A tryptophan, set on a helix near several lysines and arginines, marks the binding site on large ribosomal subunit protein eL31. The binder is a 70-residue minibinder that faces this site with its first two helices. All structures and binding effects described here are predicted by computation, and none is measured.

Target sequence: MAPAKKGGKKKKGRSAINEVVTREYTINTHKRIHGVGFKKRAPRALKEIRKFAMKEMGTPDVRIDTRLNKAVWAKGIRNVPYRIRVRLSRKRNEDEDSPNKLYTLVTYVPVTTFKNLQTVNVDEN

Starting binder: NELLIPANYLSEVLLKPGGSKKSILEEFEESKNVILEMAEEEGLSKKEIKRIKKALRKNYKKIIRALKRQ

Structure prediction before any mutation:
Amino acid sequence: MAPAKKGGKKKKGRSAINEVVTREYTINTHKRIHGVGFKKRAPRALKEIRKFAMKEMGTPDVRIDTRLNKAVWAKGIRNVPYRIRVRLSRKRNEDEDSPNKLYTLVTYVPVTTFKNLQTVNVDEN
Amino acid sequence: NELLIPANYLSEVLLKPGGSKKSILEEFEESKNVILEMAEEEGLSKKEIKRIKKALRKNYKKIIRALKRQ
Repeated sequence: MAPAKKGGKKKKGRSAINEVVTREYTINTHKRIHGVGFKKRAPRALKEIRKFAMKEMGTPDVRIDTRLNKAVWAKGIRNVPYRIRVRLSRKRNEDEDSPNKLYTLVTYVPVTTFKNLQTVNVDEN
Repeated sequence: NELLIPANYLSEVLLKPGGSKKSILEEFEESKNVILEMAEEEGLSKKEIKRIKKALRKNYKKIIRALKRQ
């Protein structure tokens, strides 16, 4: 028996897939694009952010907010911020034609420092 | 689409102070090629790719106009 320990089941109290939930994360974009050719860094960082959101929120439908997209590209295609603070919001999909009932919106959280920033649940009220 | 945003935004990104005309145009061409290359890799529809190309052309014109004022 070989338990595949990569952080699976790290929180049994995690919201059910049907729940609306919002959490803030700090993503280490530098580590996630390590080794990627310099000309594709910004779009690769967005792909890695999308993959992160899919994993953390359990939805295949991930939508990147315009401000986050701009923040990643803000210094050109090659100069991606080392870290970026994001807010992942799992929401109900209002499009009845969609095969997915939930989607995840990834928004940009502007910060002046990343010190002592941890993953937190954000209550919307 | 995620690639449409940077396609509409390149003029704002590239026209930062300290850039030469040559380097700005070179970086635009590189970014354009990468955006279009990724659009095909991701299997975007012809309609989506056309929208991206239109945005890139619009931003090229903005860059050219701005460079003439420098």

Each mutant is made from, and compared with, the best design so far. Mutations are always in the binder.

## Mutant 1

Q: L10, on helix 1, grazes the target's W73. What does L10K do?

A: Predicted affinity is lower, so leucine stays. No reliable pose emerges, but a charged side chain may be a poor neighbour for the aromatic ring here.

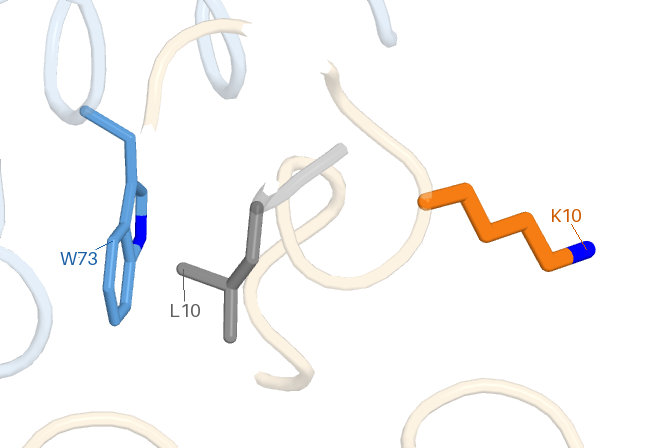
L10K beside target W73, overlaid on the earlier pose, with the old side chain gray, the new one orange and the target blue. Only one of the repeated predictions is pictured each time, with dashes for its possible hydrogen bonds; the description keeps to bonds found in a majority of the models.

## Mutant 2

Q: P6 rests against target W73, while E27 on helix 2 brushes target G76 and I77. How do P6V and E27L fare together?

A: The pair lowers predicted affinity and is dropped. The binder cannot be placed with confidence, and neither mutation can be singled out.

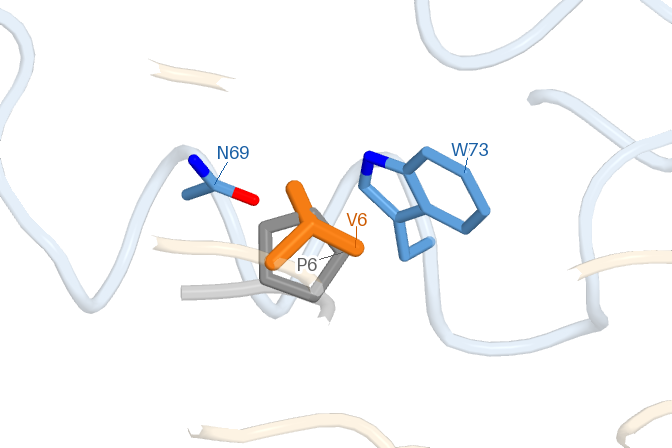
P6V with target N69 and W73.

## Mutant 3

Q: On helix 2, S31 lightly touches target I77, and E42 forms a salt bridge with target K47. What follows from S31Y with E42T?

A: Predicted affinity falls, and neither is kept. The pose is uncertain; crowding by tyrosine and loss of the charge pair are both plausible causes.

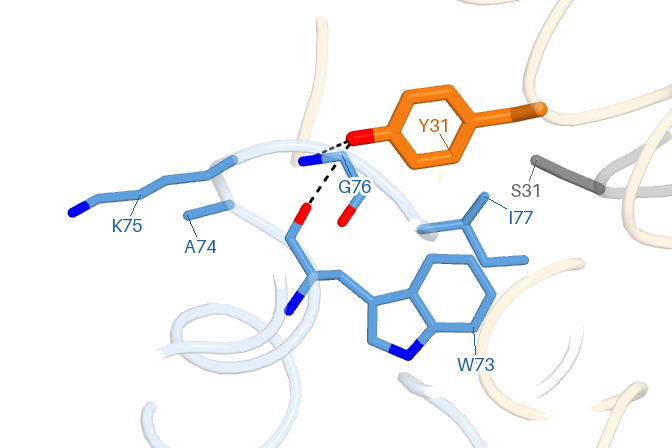
S31Y beside the target stretch from W73 to I77.

## Mutant 4

Q: P17, on helix 1, has no lasting contact with the target. What is the effect of P17K?

A: Predicted affinity is higher, making this the best design so far. K17 lies against the target's loop residue K75 and hydrogen-bonds to its backbone. Lysine's reach probably helps, and removing proline may also steady the helix.

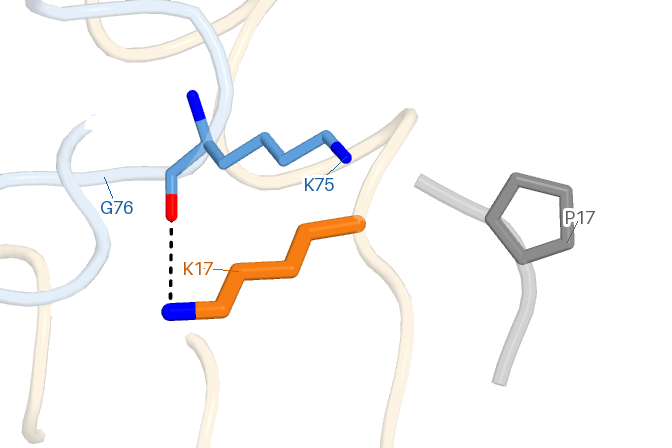
P17K near target K75 and G76, with the old binder overlaid on the new pose.

## Mutant 5

Q: V13, on helix 1, sits against target A74. What happens with V13Q?

A: The mutant has lower predicted affinity and is set aside. It has no dependable pose, but a longer, polar side chain may suit alanine's small nonpolar surface less well.

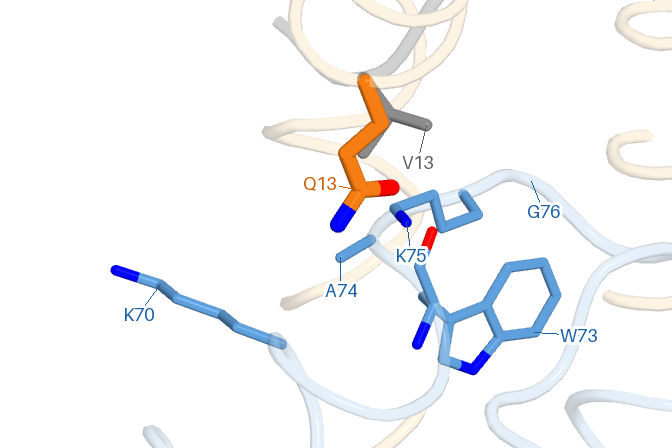
V13Q with target K70, W73, A74 and K75.

## Mutant 6

Q: E2 on helix 1 pairs with target R50, touches I64 and hydrogen-bonds through its backbone to N69. V34 on helix 2 leans on target K40 and I77. What comes of E2D plus V34A?

A: Together they raise predicted affinity, and both are carried forward. D2 keeps the R50 and N69 links but leaves I64, while A34 only skims target K39, K40 and I77. These contacts do not explain the gain.

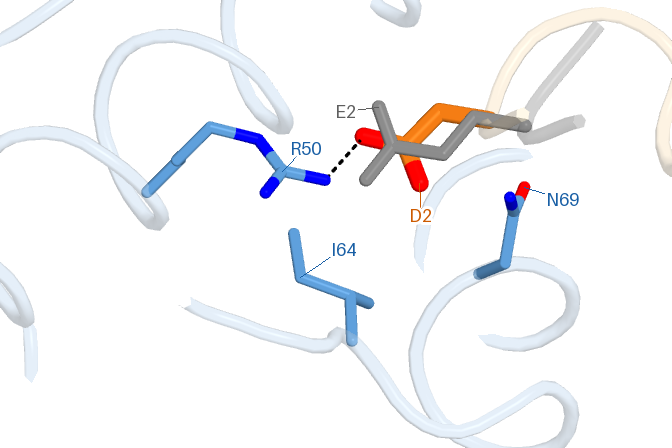
E2D among target R50, I64 and N69.

## Mutant 7

Q: I5 on helix 1 nestles against target T66, N69 and K70, and E27 grazes target G76 and I77. How does I5M with E27D compare?

A: Predicted affinity is much lower, so both are discarded. M5 loses K70, D27 has no steady contact, and the binder's D2 and K17 lose their hydrogen bonds to N69 and K75. New contacts elsewhere, including a salt bridge from binder E12 to K70, suggest a shifted fit that either mutation could cause.

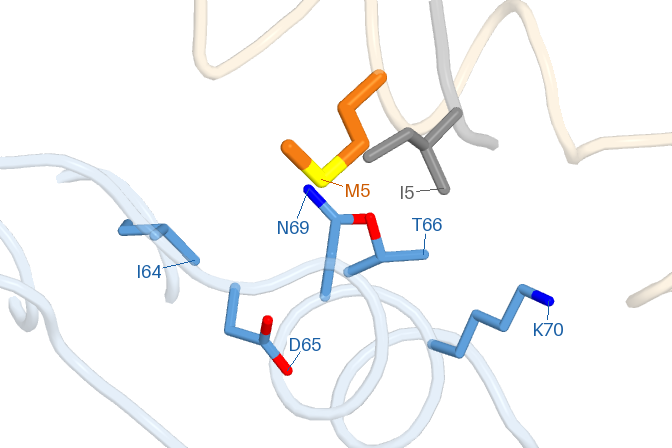
I5M with target T66, N69 and K70.

## Mutant 8

Q: P6 touches target W73, while E30 on helix 2 lies against target K39 and pairs with R78. What do P6V and E30K do?

A: Predicted affinity drops sharply, and the pair is rejected. No trustworthy pose is available. Lysine may be repelled by K39 and R78, though P6V could share the blame.

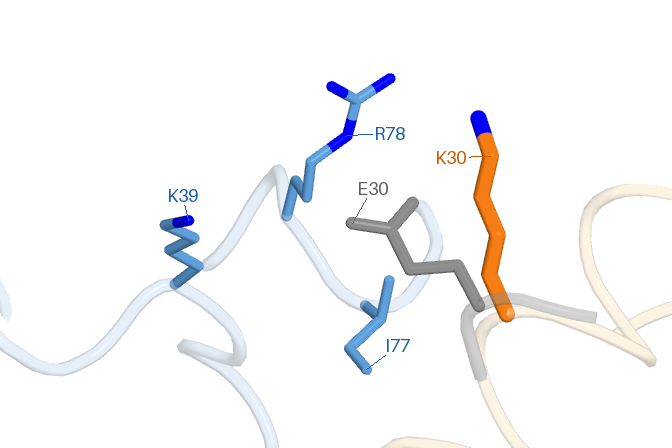
E30K with target K39, I77 and R78.

## Mutant 9

Q: E37, on helix 2, lies along target K40 and forms a salt bridge with it. What does E37D change?

A: Predicted affinity is about the same, and E37 stays. The shorter aspartate scarcely reaches K40, suggesting that this bridge contributes little.

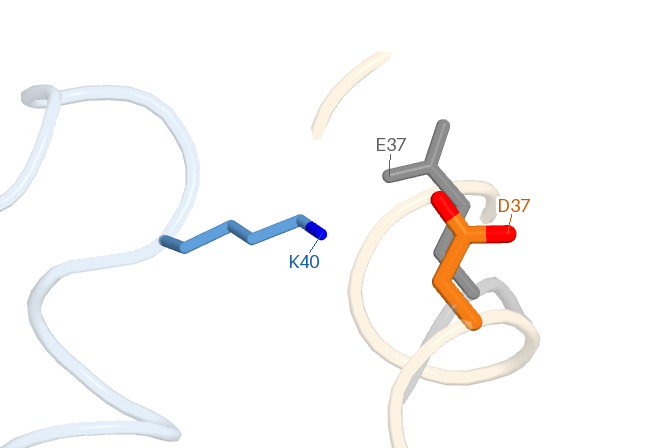
E37D beside target K40.

## Mutant 10

Q: M38, on helix 2, rests on target P43. How does M38L fare?

A: It leaves predicted affinity essentially unchanged, so methionine remains. L38 meets both P43 and K40 of the target, while binder E37 loses its packing against K40. Either nonpolar side chain seems able to cover the proline.

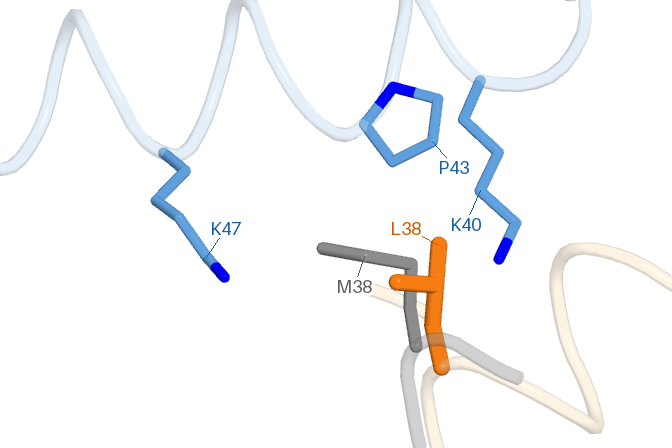
M38L with target K40, P43 and K47.

## Mutant 11

Q: Y9 on helix 1 leans on target K70, and E30 contacts target K39 and pairs with R78. What results from Y9I with E30D?

A: Predicted affinity rises, and this becomes the best design so far. I9 still meets K70, and D30 forms salt bridges with both K39 and R78. Binder E27 gains a hydrogen bond to the backbone of target I77, while binder E37 and E41 lose contacts with target K40. The added charge pairing may help, but neither mutation is tested alone.

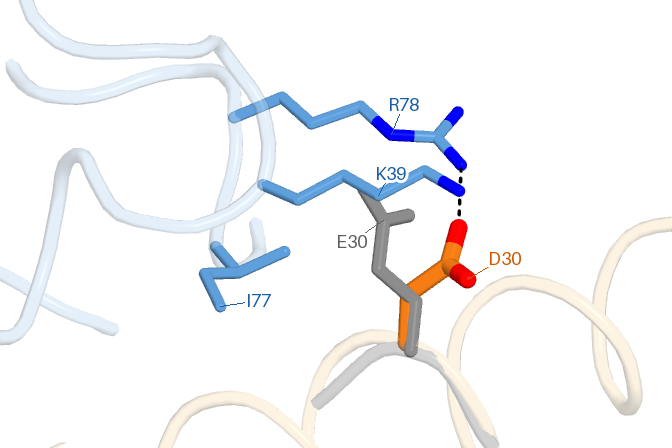
E30D with target K39, I77 and R78.

## Mutant 12

Q: D2 pairs with target R50 and hydrogen-bonds to N69, and V13 touches target A74. What about D2Y with V13Q?

A: The result is lower predicted affinity, and neither is retained. Y2 spreads over target L46, K47, R50 and I64, keeping the N69 bond but losing the salt bridge. Q13 moves to target W73 and bonds to its backbone, while binder K17 loses its bond to K75. Since V13Q is unfavorable alone in mutant 5, tyrosine need not be the cause.

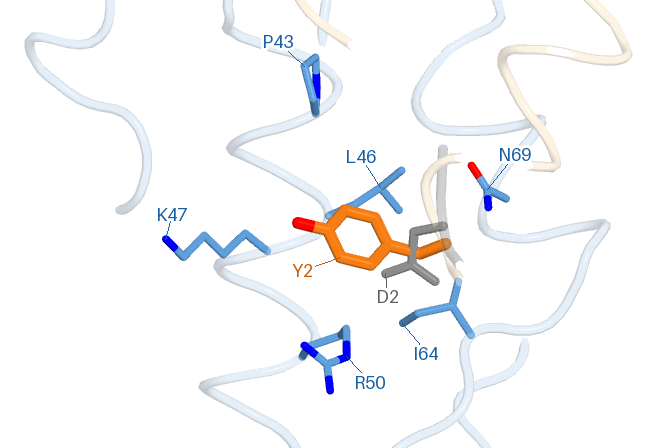
D2Y among target L46, K47, R50, I64 and N69.

## Mutant 13

Q: D2 has its salt bridge to target R50 and its backbone bond to N69. What does the reversal D2E do?

A: Predicted affinity holds roughly level, and D2 stays. E2 keeps both links and adds packing and a hydrogen bond with target I64. Either acid seems to serve, which hints that V34A drives the gain in mutant 6, although the surrounding sequence now differs.

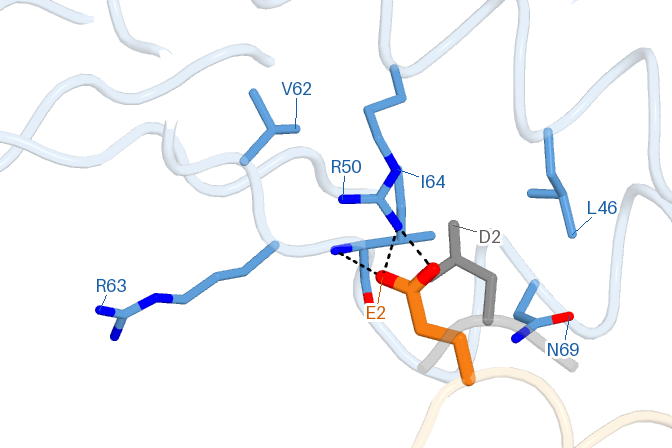
D2E with target R50, I64 and N69.

## Mutant 14

Q: V13 sits against target A74. How does V13F compare?

A: Predicted affinity is far lower, so valine remains. F13 reaches across target A74, K75 and G76, but binder L10 leaves W73, and binder K17 and E27 lose their hydrogen bonds to the target loop. The ring may wedge the partners apart. Together with V13Q, this suggests limited room here.

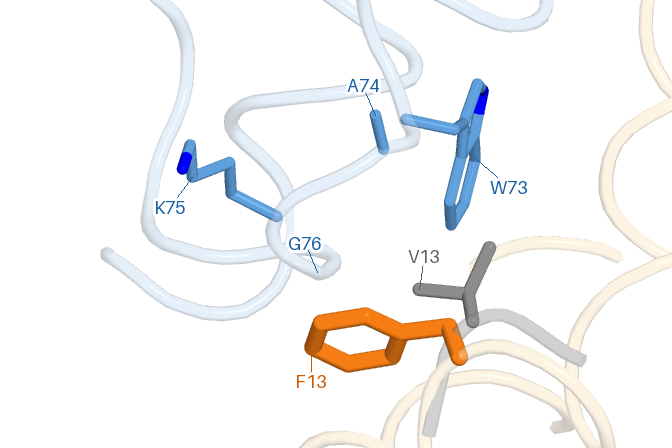
V13F beside target W73, A74, K75 and G76.

## Mutant 15

Q: P6 rests on target W73, and S31 brushes target W73 and I77. What happens with P6W and S31N?

A: A large fall in predicted affinity rules the pair out. The pose is unresolved. A bulky ring at position 6 might crowd W73, but its effect cannot be separated from that of S31N.

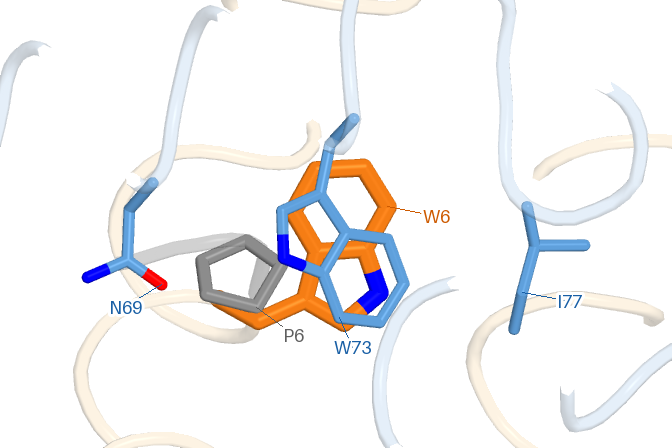
P6W with target N69, W73 and I77.

## Mutant 16

Q: P6 lies against target W73. What does P6S do?

A: Serine gives higher predicted affinity and is kept. S6 stays against W73 and hydrogen-bonds to both it and target N69. Binder I9 gains N69 and E12 pairs with target K70, while I5 leaves K70 and K17 loses its bond to K75. A small hydroxyl group probably suits these polar partners, and replacing proline may also relax the helix.

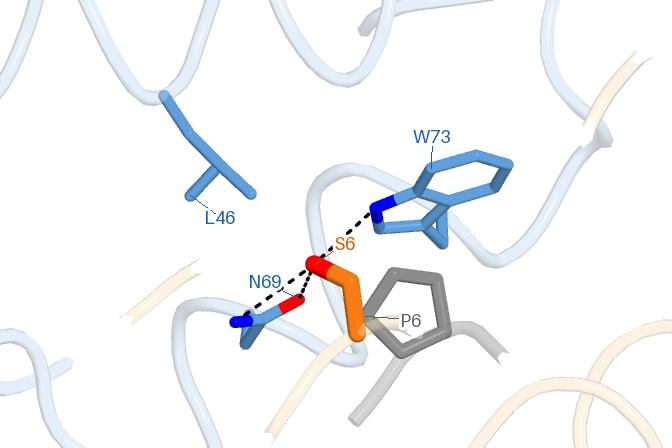
P6S with target L46, N69 and W73.

## What the target wants

Mutant 16 is the best design overall, with far higher predicted affinity than the start and a confidently modelled interface. It carries E2D, P6S, Y9I, P17K, E30D and V34A.

Final binder: NDLLISANILSEVLLKKGGSKKSILEEFEDSKNAILEMAEEEGLSKKEIKRIKKALRKNYKKIIRALKRQ

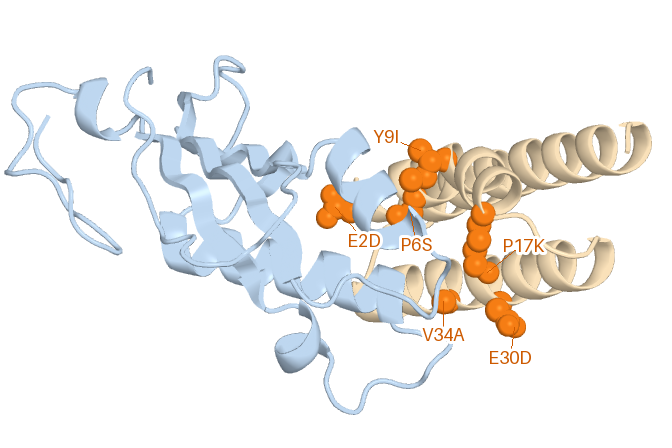
The final complex, with the target pale blue, the binder pale orange and side chains that differ from the start as orange spheres.

The predictions favor surrounding target W73 with a small hydrogen-bonding side chain at binder position 6, nonpolar L10, V13 and I35, and the small S31. Isoleucines at 5 and 9 cover the same target helix, and methionine or leucine at 38 covers target P43.

Around this core, they favor acids facing the target's positive charges: position 2 toward R50, 12 toward K70 and 30 toward K39. Binder K17 and E27 meet the target loop from K75 to I77, and alanine appears sufficient at 34.

They disfavor lysine at 10 and side chains larger than valine at 13. Paired mutations also argue, less certainly, against bulk at 6 or 31, a positive charge at 30, and I5M combined with E27D.